# Shaping a nanobody against a bacterial cofactor biosynthesis protein

The surface this nanobody covers combines a strand and adjoining loops with several helices, mixing hydrophobic side chains, exposed backbone and lysines. It belongs to a bacterial dinitrogenase iron-molybdenum cofactor biosynthesis domain-containing protein.

Target sequence: MKFAFLILGDFNEKTDRALIHGGSAQIIGVADMEEAVHVAKELCTKGIGCIELCGAFGEKGARRIIEATGNTIPIGYITHLAEQDGVYKAAFSN

Starting nanobody: QVQLQESGGGLVQAGGSLTLSCAVSGLTGRLYTMGWFRQAPGKEREFVAAINVALDETYYTDSVKGRFTISRDNAKNTVFLQMNSLKPEDTAVYYCAAGTRPLGDLPGDPDWYSYWGQGTQVTVSS

Numbering runs sequentially along each chain, without an antibody scheme. All structures and outcomes come from computer modelling, not from an assay. Each step mutates the binder and is compared with the baseline, the best design so far.

## CDR1 and CDR3 contacts

Step 1. What follows from R to G at position 30 with P to I at position 102?

Prediction: The pair binds worse. Binder R30 in CDR1 hydrogen-bonds to the backbone of target G9 and A31, which glycine cannot reproduce, while P102 in CDR3 grazes target L8 and A56. The variant has no reliable pose, and either mutation could be responsible.

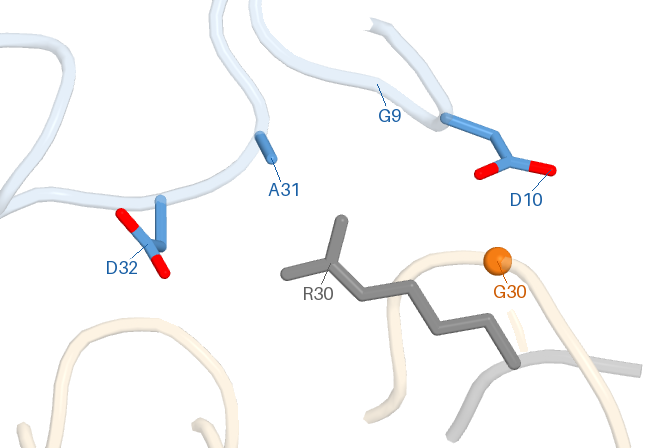
R to G at position 30, overlaid on the earlier pose near target G9 and A31, with the old side chain gray, the new orange and target residues blue. The close-ups each come from a single predicted structure, whose polar contacts are dashed; only those that persist from model to model count as bonds in the text.

Step 2. What about R to M at position 30 with T to L at position 58?

Prediction: The modelled interface deteriorates sharply. Methionine lacks arginine's hydrogen-bond donors, whereas T58 in CDR2 bonds to target K60 through backbone that leucine retains. That suggests position 30 matters more, but no dependable pose confirms it.

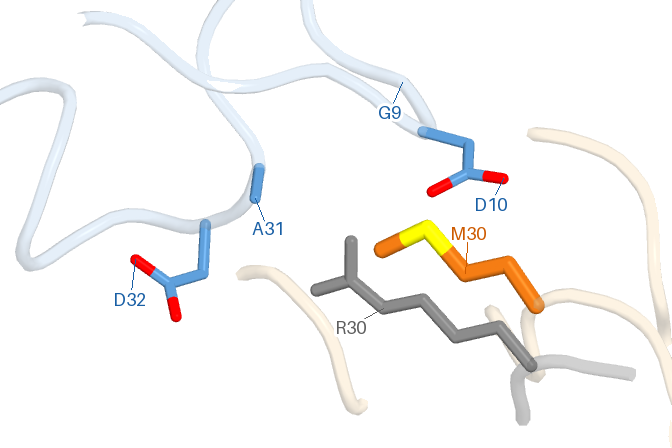
R to M at position 30, near target G9 and A31.

Step 3. How does D to I at position 111 fare?

Prediction: Binding is about the same, so the baseline stays. This CDR3 residue trades a salt bridge with target K89 for packing against K89 and S93, suggesting the charge is dispensable.

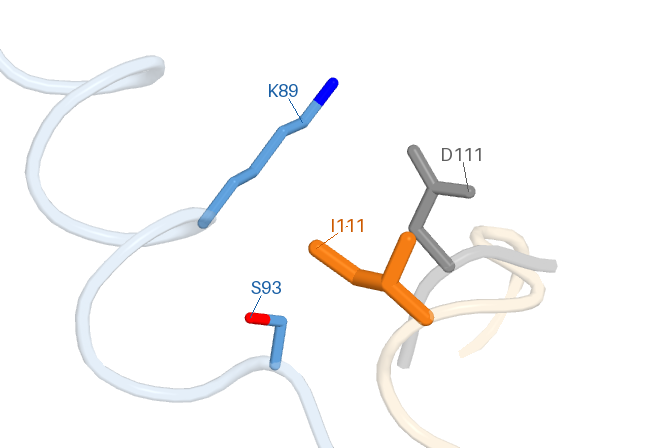
D to I at position 111, beside target K89 and S93.

## CDR2 and its surroundings

Step 4. What comes of L to Y at position 55 with D to Y at position 111?

Prediction: This is a much poorer predicted binder. Binder L55 nestles against hydrophobic target L8, M33 and F57, where tyrosine may be too bulky or polar. The K89 salt bridge is also removed, and the pose is unresolved.

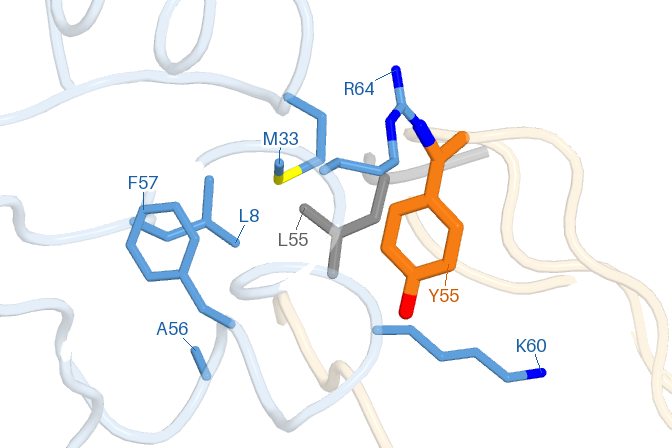
L to Y at position 55, near target L8, M33 and F57.

Step 5. And Y to H at position 32 with L to K at position 55?

Prediction: The calculation strongly disfavors them. Binder Y32 in CDR1 rests on target G9 and bonds to the D10 backbone. Histidine may not reach as far, and lysine brings charge to a hydrophobic patch; without a reliable pose, both explanations are tentative.

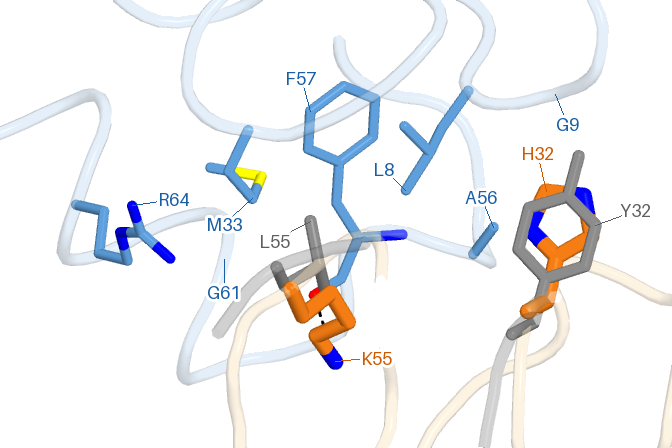
Y to H at position 32 and L to K at position 55, near target G9 and M33.

Step 6. What does Y to R at position 59 do?

Prediction: The variant is less likely to bind, by the model. The binder's tyrosine lies against target K60, so arginine may introduce repulsion, though its placement is uncertain.

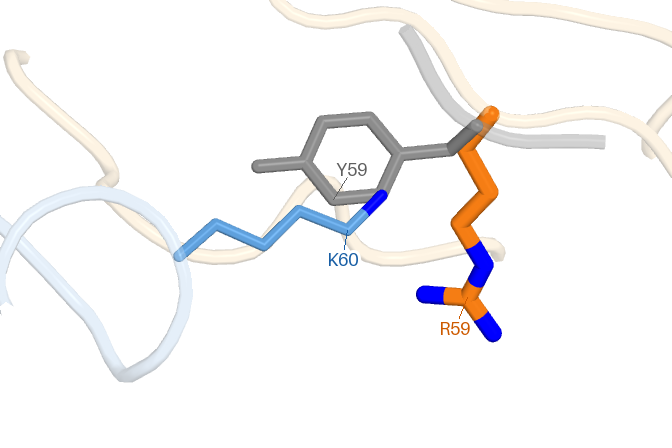
Y to R at position 59, beside target K60.

Step 7. How about T to W at position 58 with G to S at position 104?

Prediction: The pair is predicted to bind worse. Binder T58 bonds through its backbone to target K60, and G104 brushes target G55 and A56. Serine might crowd that approach or restrict CDR3, but the model settles on no pose.

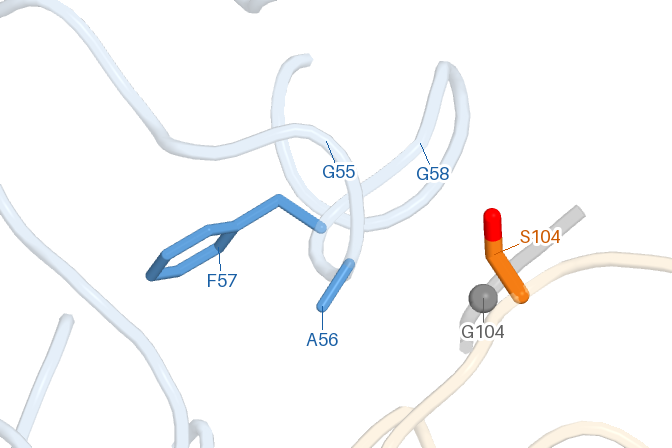
G to S at position 104, near target G55 and A56.

Step 8. What happens with E to I at position 57?

Prediction: The modelled interface improves, and I57 joins the baseline. Both side chains pack on target K60, whose hydrocarbon stem may suit a nonpolar partner better. Binder Y32 also gains packing on target L8, and binder D56 a backbone hydrogen bond to target R64.

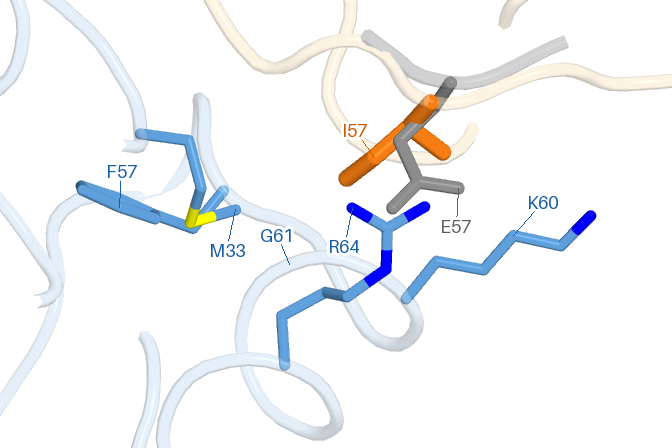
E to I at position 57, near target M33, K60 and R64.

Step 9. What does T to W at position 58 do alone?

Prediction: Binding is essentially unchanged, and T58 stays. The backbone bond to target K60 survives. This casts suspicion on the serine in step 7, although the baseline has since changed.

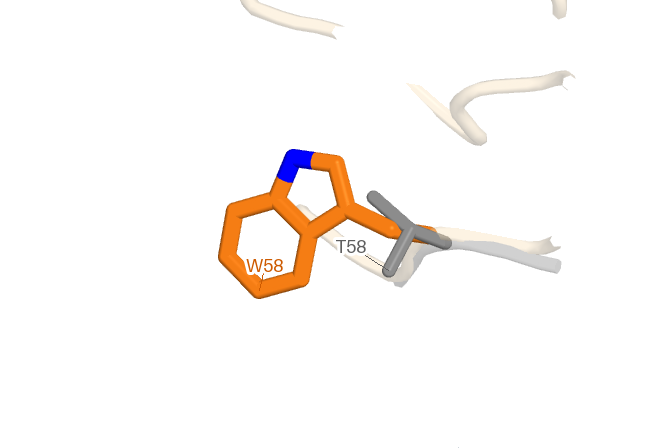
T to W at position 58, with no target residue close enough to draw.

Step 10. What about A to R at position 54 with L to V at position 55?

Prediction: The variant is far less likely to bind, by the model. Binder A54 touches target L8 and pairs backbones with M33. Arginine may fit poorly there, or valine may underfill the neighboring hydrophobic patch; no trustworthy pose distinguishes these possibilities.

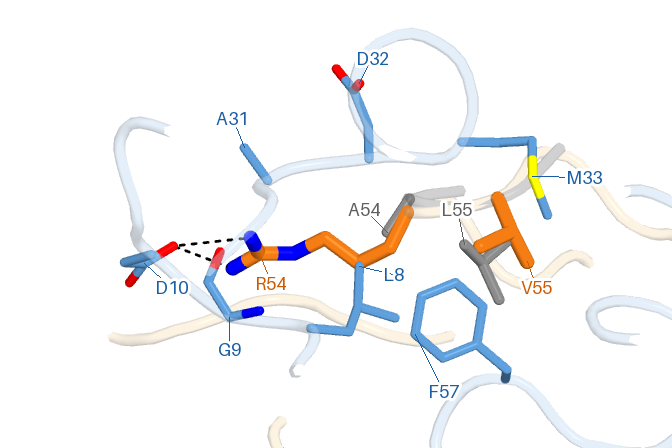
A to R at position 54 and L to V at position 55, near target L8 and M33.

Step 11. How does D to E at position 56 fare?

Prediction: The calculation shows no real preference, so D56 remains. The backbone bond to target R64 fades to a glancing contact, and binder Y32 leaves target L8. Neither contact gained in step 8 seems essential.

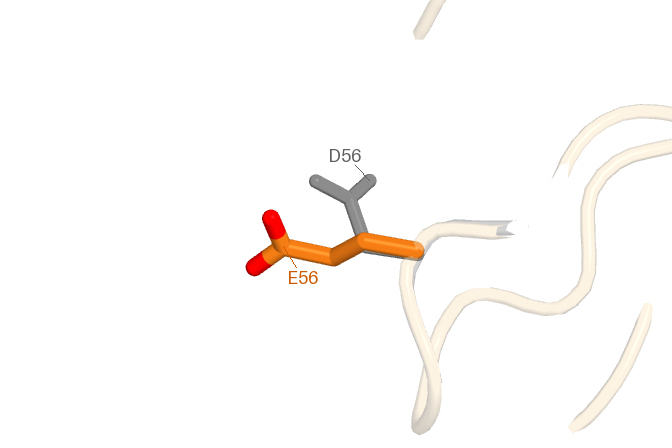
D to E at position 56, with no target residue within drawing range.

## The helices and adjoining surface

Step 12. What follows from I to L at position 57 with R to M at position 101?

Prediction: This is a better predicted binder, and both mutations enter the baseline. Binder L57 extends its packing from target K60 to G61 and R64. In CDR3, M101 covers target Y88 as well as F92, plausibly suiting these aromatic rings. Binder R30 gains a salt bridge with target D10, while W112 shifts from target F92 to D85. Credit cannot be assigned to either mutation alone.

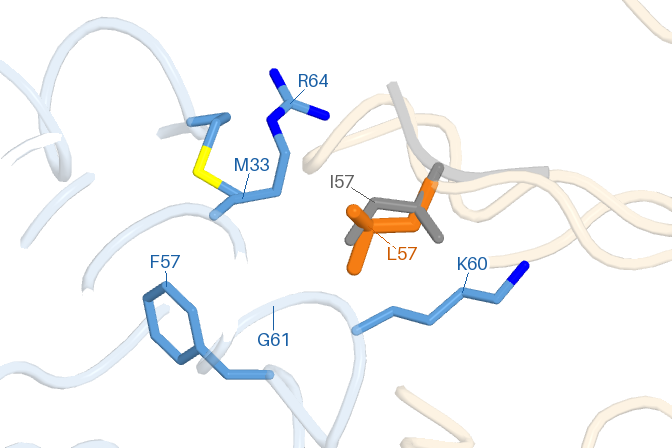
I to L at position 57, near target K60, G61 and R64.

Step 13. What does S to N at position 114 do?

Prediction: The modelled interface holds level, and S114 stays. Neither side chain makes lasting target contact from this CDR3 position.

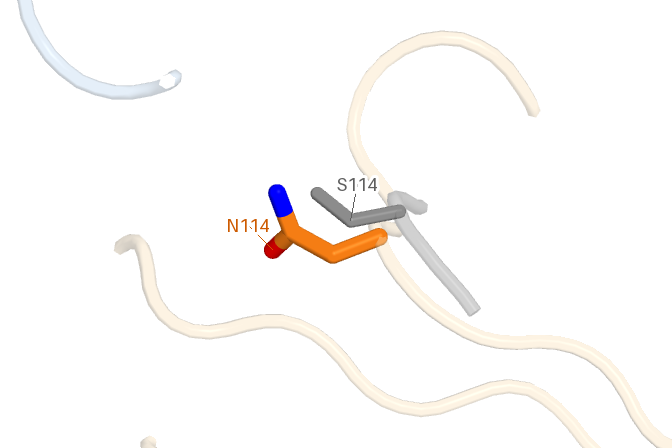
S to N at position 114, with no target residue near enough to show.

Step 14. And L to W at position 55 with L to F at position 57?

Prediction: The pair binds much worse. Binder W55 keeps leucine's partners, adds target D32 and A36, and bonds to the A56 backbone. Binder F57 exchanges target R64 for M33, and CDR3 loses some packing on target Y88 and A56. The added contacts do not explain the decline; the larger rings may strain the fit.

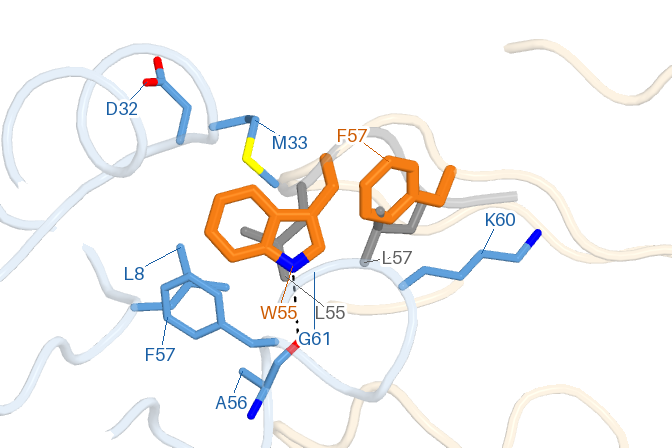
L to W at position 55 and L to F at position 57, near target M33 and K60.

Step 15. What comes of Y to G at position 59?

Prediction: The calculation disfavors it. Packing on target K60 nearly vanishes, and binder D105 loses a hydrogen bond to target Y77, although CDR3 gains backbone bonds to target A56. Together with step 6, this suggests K60 prefers an uncharged ring alongside it.

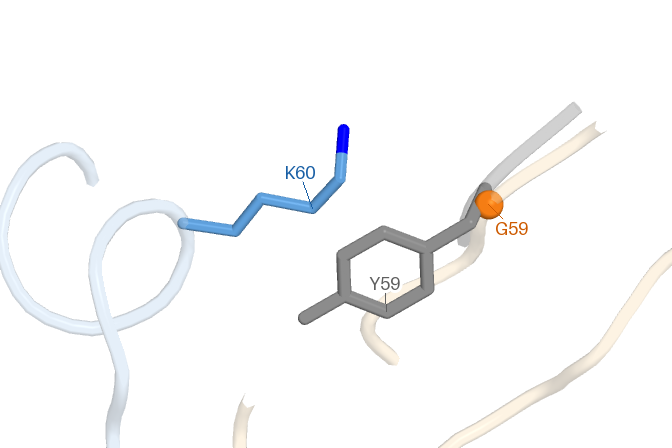
Y to G at position 59, beside target K60.

Step 16. How does L to Q at position 55 fare?

Prediction: The modelled interface deteriorates greatly. Glutamine, similar in size but polar, keeps no steady contact where leucine packs on target L8, M33 and F57. This lone mutation is the clearest evidence that the patch needs a hydrophobic partner.

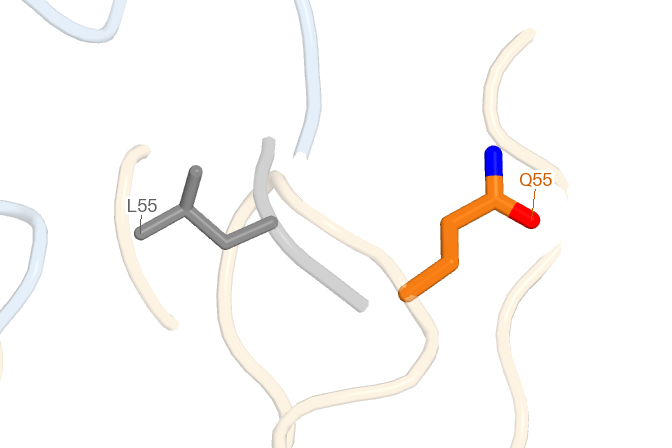
L to Q at position 55, with the old binder overlaid on the new pose and no target residue close enough to draw.

Step 17. What about R to D at position 30 with L to G at position 55?

Prediction: The result is a far poorer predicted binder, with no reliable pose. Aspartate replaces the salt bridge to target D10 with possible repulsion, and glycine removes the side chain covering the hydrophobic patch. Either could contribute.

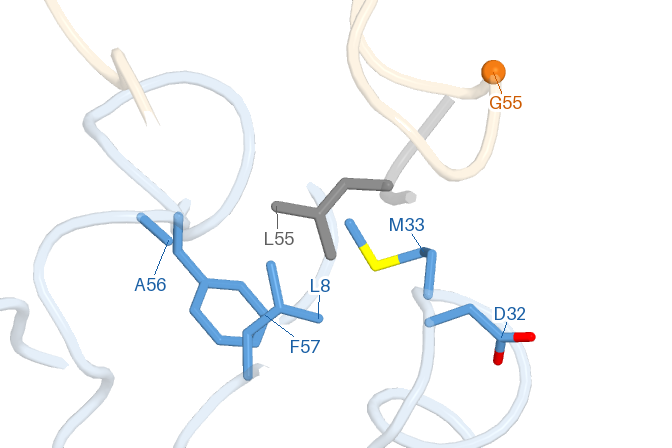
L to G at position 55, overlaid on the earlier pose near target L8, M33 and F57.

Step 18. What does M to I at position 101 do?

Prediction: Binding is comparable, and M101 is kept. Isoleucine holds target F92 but releases Y88, which binder L103 picks up, perhaps compensating.

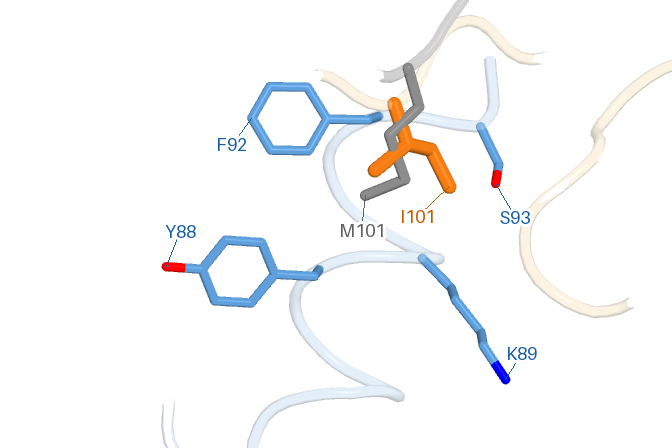
M to I at position 101, near target Y88 and F92.

Step 19. What happens with A to Y at position 54?

Prediction: The calculation favors it, and Y54 joins the baseline. Alanine's backbone bond to target M33 is lost, but tyrosine spans target L8, G9 and D10 and hydrogen-bonds to D10. Binder N52 and T100 gain bonds to the backbones of target A56 and F92, respectively. Binder R30 gives up its bonds to target G9, D10 and A31, suggesting tyrosine takes over that loop.

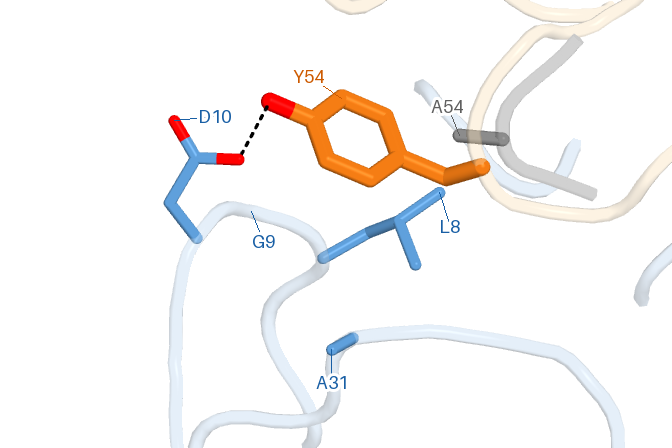
A to Y at position 54, near target L8, G9 and D10.

## The whole interface

The best design carries Y54, L57 and M101. It is predicted to bind far better than the start, with moderate confidence in the modelled interface.

Final nanobody: QVQLQESGGGLVQAGGSLTLSCAVSGLTGRLYTMGWFRQAPGKEREFVAAINVYLDLTYYTDSVKGRFTISRDNAKNTVFLQMNSLKPEDTAVYYCAAGTMPLGDLPGDPDWYSYWGQGTQVTVSS

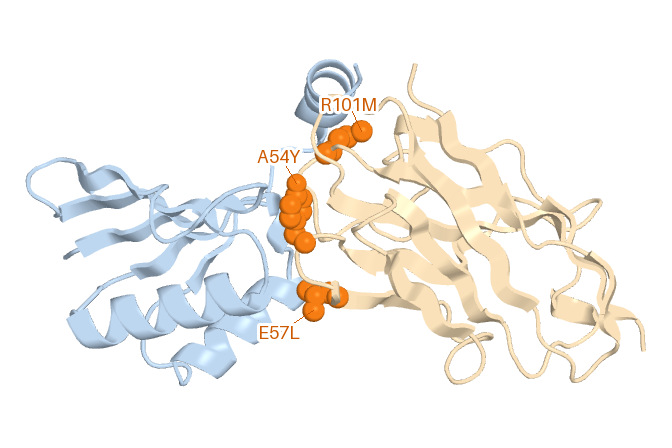
The final complex, with the target pale blue, the binder pale orange and side chains differing from the start as orange spheres.

The predictions favor a hydrophobic center in CDR2: leucine at binder position 55, against target L8, M33 and F57. Every variant replacing it is strongly disfavored, though only glutamine is tried alone. Around it, they favor tyrosine at 54 for the target's L8 to D10 stretch, and an aliphatic side chain at 57 with tyrosine at 59 for target K60. In CDR3, methionine or isoleucine at 101 suits target F92, while the unvaried W112 covers target Y88 and K89.

Binder positions 56, 58, 111 and 114 tolerate the single mutations tried, and R30 appears useful at least until Y54 arrives. The calculations argue against polar or charged residues at 55, large rings at 55 and 57 together, and arginine or glycine at 59.